# Fitting a minibinder to a sulfur carrier protein

The surface our binder covers combines strands, loops, a helix edge and a glycine-rich tail, with charged side chains beside nonpolar ones. It belongs to the molybdopterin synthase sulfur carrier subunit from Chloroflexota.

Target: MQVNFSATYRNITGIRSFELDVNDGDTVSDGIQKILKLYPELRVHWMNEAGELHAHLTVILNKADILSLSEGLDTPLKPDDIFDFVPPVGGG

Starting 85-residue minibinder: RSLEELAEEYSEDPEDAREEAEIVRDVLAAGGSLPEEVVYSHFMAFLISSGASPEVLASFEASGGPGTPFYEEALKIVEEELAAQ

Every structure and binding outcome here is computed rather than measured. Each round makes substitutions in the best binder so far, the working design, and is judged against it. Only improvements carry forward.

## Round 1

Problem: Can you tell me whether E20M, Y40F and P69L improve affinity?

Solution: No, predicted affinity is steady. In binder helix 2, Met20 covers target Ala7, Val86 and Pro87, as glutamate does. Binder positions 40 and 69 make no lasting target contact.

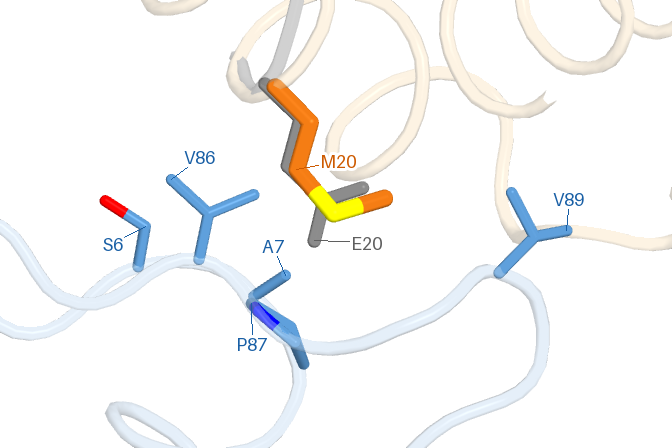
E20M near target Ala7, Val86 and Pro87, with the old side chain gray, the new orange and target residues blue. Dashes in these pictures mark polar contacts in a single prediction; a bond that most other predictions lack is treated as absent in the text.

## Round 2

Problem: In which direction do S11E, E20M and V38I shift affinity?

Solution: Neither; predicted affinity is about unchanged. Binder Met20 additionally reaches target Ser6, while binder positions 11 and 38 only graze the target, before and after.

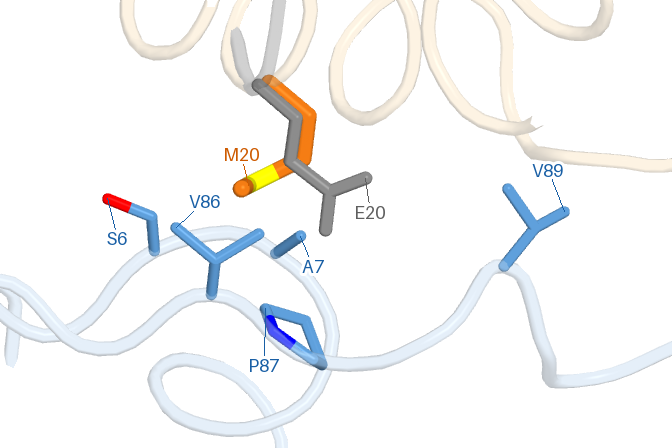
E20M near target Ser6, Ala7, Val86 and Pro87.

## Round 3

Problem: How does the E20M, I23P, P69L variant fare against the working design?

Solution: It is predicted to fare better, and all three carry forward. Binder Met20 adds target Val89, and Pro23, also in helix 2, adds target Asp84 while retaining Val86. Binder Glu12 gains a hydrogen bond to the backbone of target Gly90, and binder Glu19 gains contacts with target Ser6 and Arg10. Proline is the likeliest cause, although round 1 also differs by Y40F, which blurs the comparison.

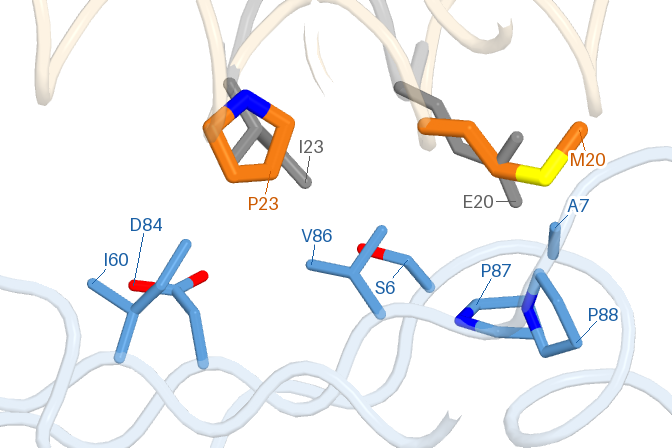
E20M and I23P near target Ala7, Asp84 and Val86.

## Round 4

Problem: Are Y10I, D16S and H42S an upgrade?

Solution: No, a large predicted downgrade, with no reliable binding pose. Serine is probably too short to replace binder Asp16's salt bridge to target Arg10, or binder His42's hydrogen bond to the backbone of target Pro87, and it has no charge to offer.

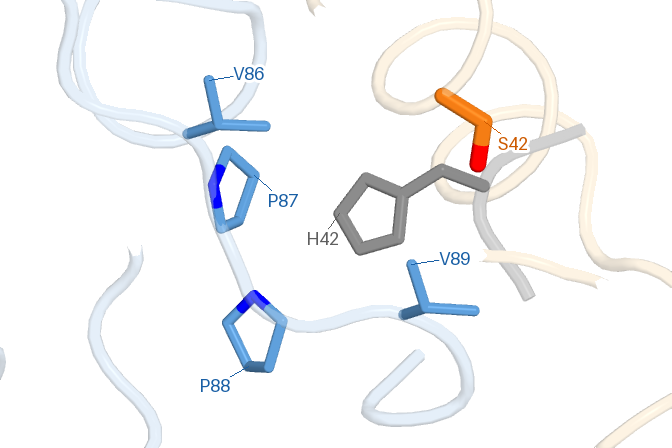
H42S near target Pro87, Pro88 and Val89.

## Round 5

Problem: Are E12P, E15Y, M20Y and L34M together enhancing, neutral or detrimental?

Solution: Detrimental, by prediction. Binder Tyr15 and Tyr20 form hydrogen bonds to target Asn11 and Thr8, respectively. However, binder Pro12 lets go of target Val89 and Gly90, and binder Asp16 loses its salt bridge. The losses seem to outweigh the gains.

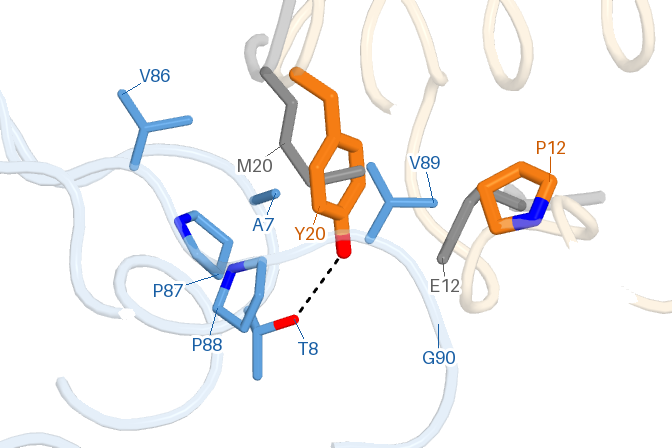
M20Y and E12P near target Thr8, Val89 and Gly90.

## Round 6

Problem: Would you say S33L, V38S and Y40A improve affinity?

Solution: No, predicted affinity drops sharply, and the binder's placement becomes uncertain. The original residues touch the target lightly at most, so contacts explain little. Shrinking binder Val38 and Tyr40 may undermine the packing of helix 3.

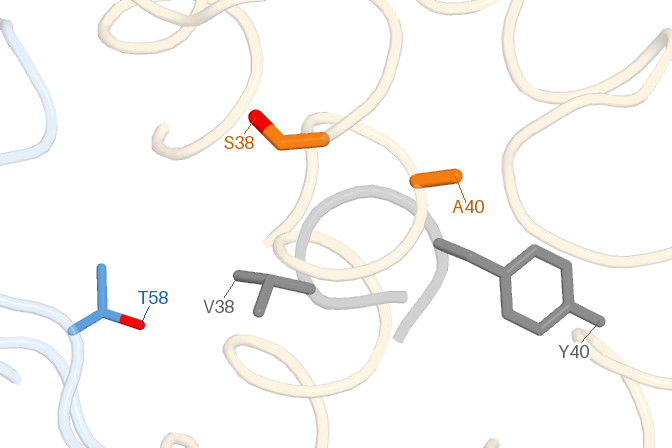
V38S and Y40A overlaid on the earlier pose, with target Thr58.

## Round 7

Problem: Which way do E22L, I48L and E81H move affinity?

Solution: Upward; predicted affinity rises, and all three join the working design. These positions, in helices 2, 3 and 5, make no steady target contact. Binder Tyr10 now rests against target Val89, suggesting an indirect effect.

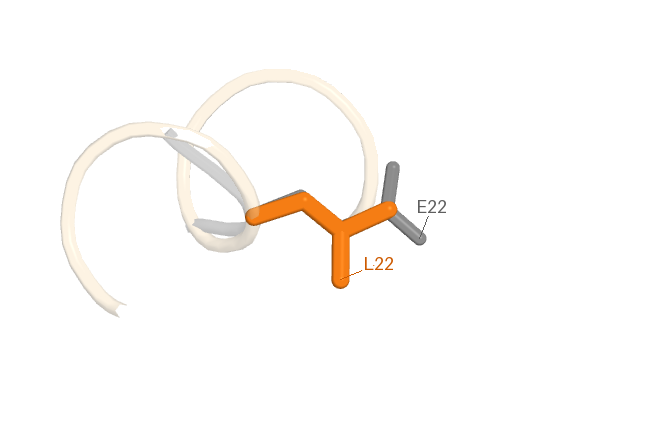
E22L, with no target residue close enough to draw.

## Round 8

Problem: How does the E4K, S33T, V38I variant compare?

Solution: It is predicted to fare far worse. Binder Ile38, in helix 3, meets target Val86, but binder Glu12 releases target Val89 and Gly90. Losing the tail may matter, though V38I also appears in neutral round 2 and cannot simply be blamed.

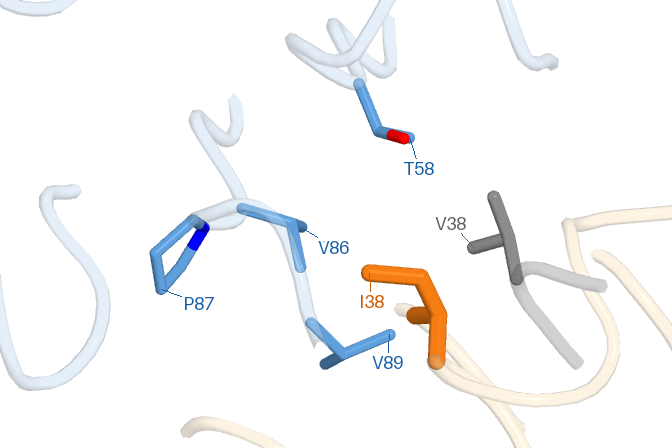
V38I near target Thr58 and Val86.

## Round 9

Problem: Do Y10I, D26F and L34N make an upgrade?

Solution: No, a steep predicted downgrade, leaving no trustworthy complex. The original residues lie against target Val89, Lys63 and Asp65, respectively. Phenylalanine removes a negative charge beside that lysine, one possible cost among several.

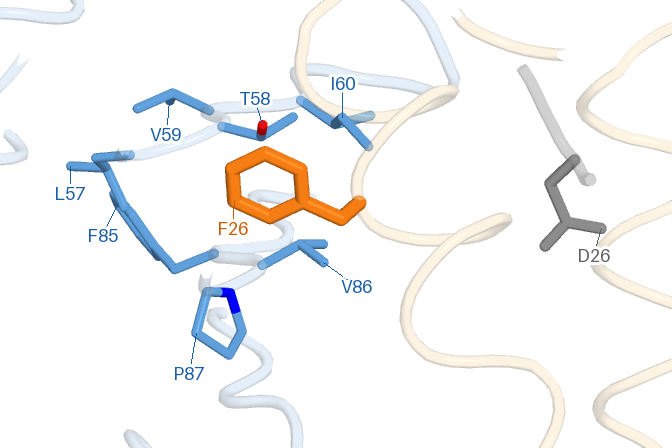
D26F overlaid on the earlier pose, with target Thr58, Ile60 and Val86.

## Round 10

Problem: How would you classify E12I, P35T and V38M: enhancing, neutral or detrimental?

Solution: Strongly detrimental in the prediction, with no dependable pose. Isoleucine's side chain cannot reproduce the hydrogen bond from binder Glu12 to target Gly90, though the substitutions at the interface's fringe may also contribute.

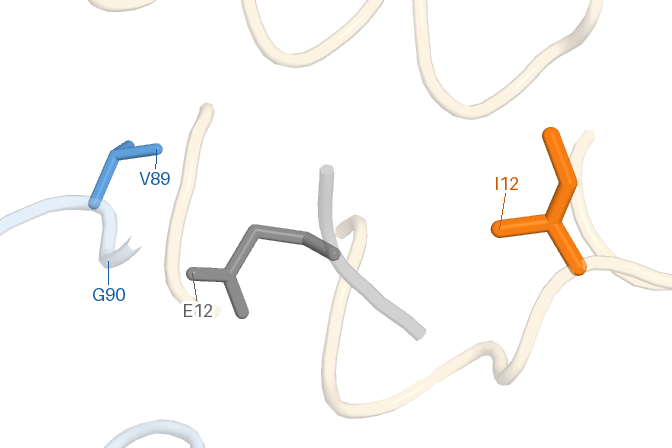
E12I overlaid on the earlier pose, with target Val89 and Gly90.

## Round 11

Problem: Can anyone tell me whether D16W, D26Q and V27L improve affinity?

Solution: No, predicted affinity falls steeply, and docking is uncertain. Tryptophan cannot form the salt bridge to target Arg10, and leucine may crowd the spot where binder Val27 meets target Ile60 and Lys63.

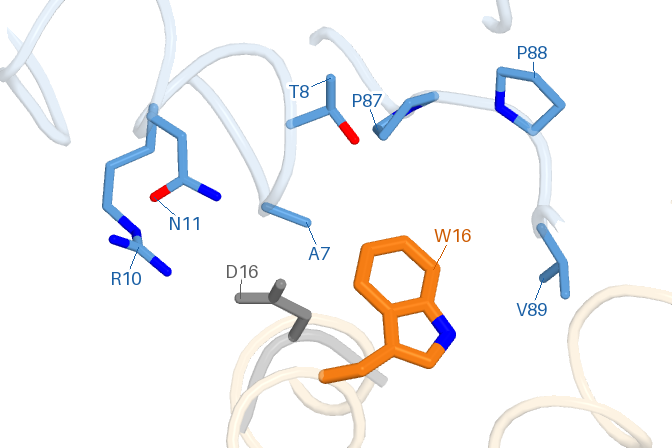
D16W overlaid on the earlier pose, with target Ala7 and Arg10.

## Round 12

Problem: In which direction do E8Q, M20K and L34K push affinity?

Solution: Far downward, by prediction, with no convincing pose. Binder Lys20 would bring charge to the nonpolar patch of target Ala7, Val86 and Pro87. The starting glutamate is tolerated there, so any penalty may involve positive charge specifically. Replacing binder Leu34, beside target Asp65, could also hurt.

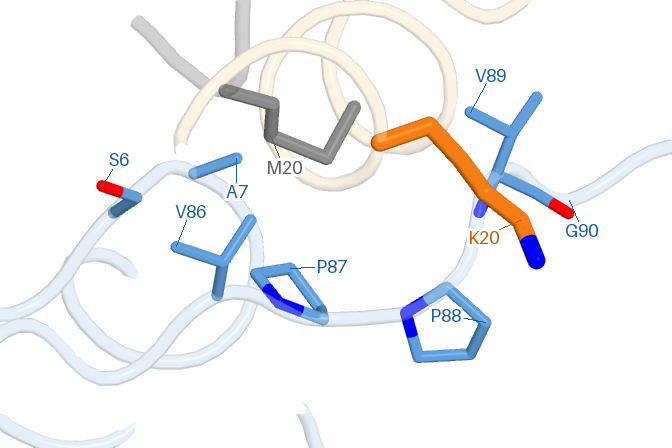
M20K overlaid on the earlier pose, with target Ala7, Val86 and Pro87.

## Round 13

Problem: Are Y10T, D16E, P23S and A45L an upgrade?

Solution: No, a major predicted downgrade, without a credible pose. Binder Tyr10 and Ala45 contact target Val89, and binder Pro23 contacts target Asp84 and Val86. D16E keeps the charge facing target Arg10 but lengthens its reach. Any of these changes could spoil the fit.

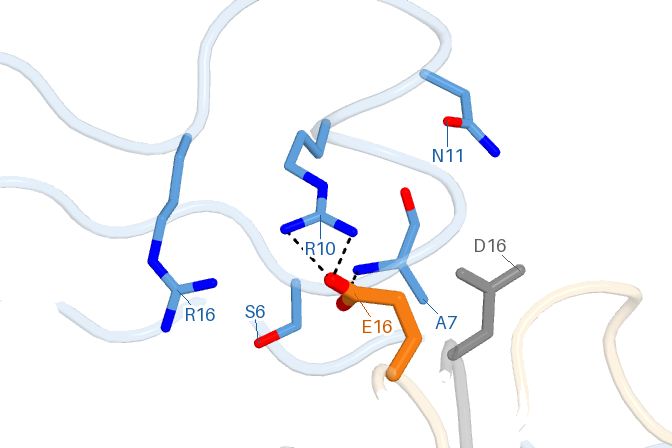
D16E near target Ala7, Arg10 and Arg16.

## Round 14

Problem: Is the effect of E9L, S11T, E12F and E19D enhancing, neutral or detrimental?

Solution: The predicted effect is severely detrimental. Binder Asp19 preserves the salt bridges to target Arg10 and Arg16, but binder Phe12 loses the hydrogen bond to target Gly90. Binder Met20 and Pro23 also lose target Val86 and Asp84, respectively. Charge pairing alone appears insufficient.

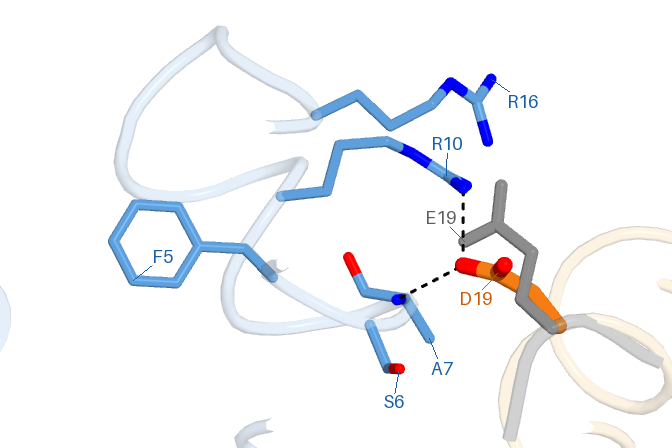
E19D near target Ala7, Arg10 and Arg16.

## Round 15

Problem: Do you expect E8Y, P35F and S41N to improve affinity?

Solution: No, computed affinity drops greatly. Binder Phe35, in a loop, reaches target Leu67, and binder Asn41 retains target Val89. Yet binder Glu12 detaches from the tail and Glu19 stops packing against target Arg10, echoing round 8.

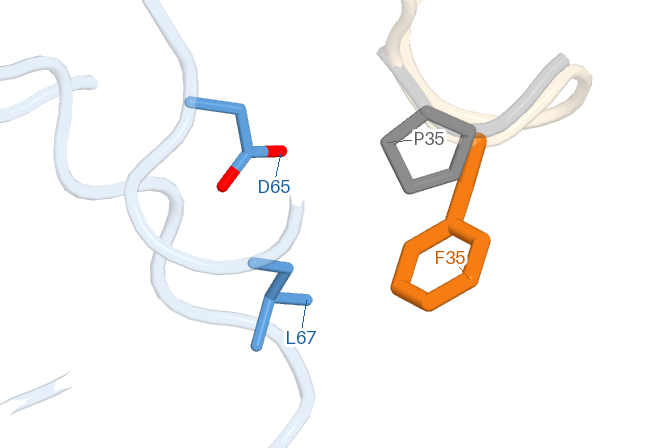
P35F near target Asp65 and Leu67.

## Round 16

Problem: Which way do S11E, S33T, A62S and I77V shift affinity?

Solution: Upward; predicted affinity rises, and all four are kept. Binder Glu11 only brushes target Gly90, binder Thr33 skims target Asp65 and Ser68, and the others make no lasting contact. The contacts do not explain this gain.

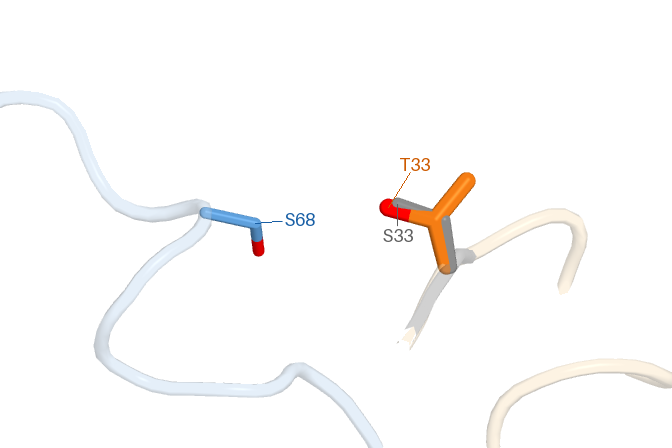
S33T near target Ser68.

## Round 17

Problem: How does the Y10M, E19Y, D26E, V27W variant fare?

Solution: Far worse, by prediction, with no reliable placement. Tyrosine cannot keep binder Glu19's salt bridges to target Arg10 and Arg16, and tryptophan may be too bulky beside target Ile60 and Lys63.

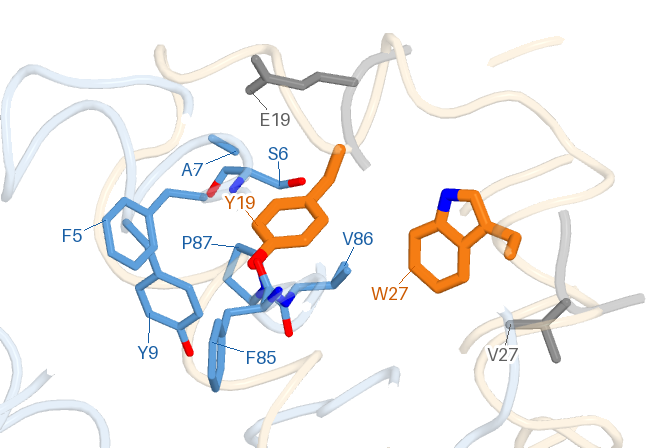
E19Y and V27W overlaid on the earlier pose, with target Ser6, Ala7 and Val86.

## What this target wants

The best design comes from round 16 and is predicted to bind far better than the start. It carries S11E, E20M, E22L, I23P, S33T, I48L, A62S, P69L, I77V and E81H.

Final design: RSLEELAEEYEEDPEDAREMALPVRDVLAAGGTLPEEVVYSHFMAFLLSSGASPEVLASFESSGGPGTLFYEEALKVVEEHLAAQ

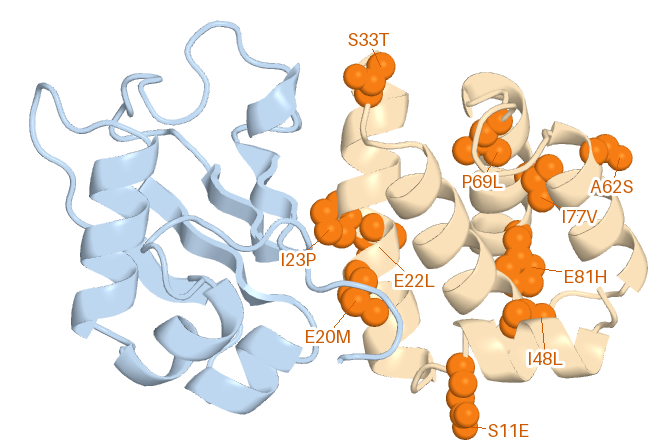
The final complex, with the target pale blue, the binder pale orange and side chains that differ from the start as orange spheres.

Along binder helix 2, the predictions favor acids facing the target's basic residues: Asp16 with target Arg10, Glu19 with target Arg10 and Arg16, and Asp26 beside target Lys63. Nonpolar binder Met20, Pro23 and Val27 cover target Ala7, Val86, Pro87 and Ile60, while binder Leu34 rests on target Asp65.

At the tail, they favor hydrogen-bonding side chains: binder Glu12 and His42 engage the backbone of target Gly90 and Pro87. Aromatic Tyr10 and small Ser41 and Ala45 of the binder surround target Val89.

They disfavor trading these polar contacts for extra packing, and probably also bulk at binder position 27, lysine at 20, and smaller residues at 38 and 40. Because the substitutions come in groups, each single-position preference remains an inference.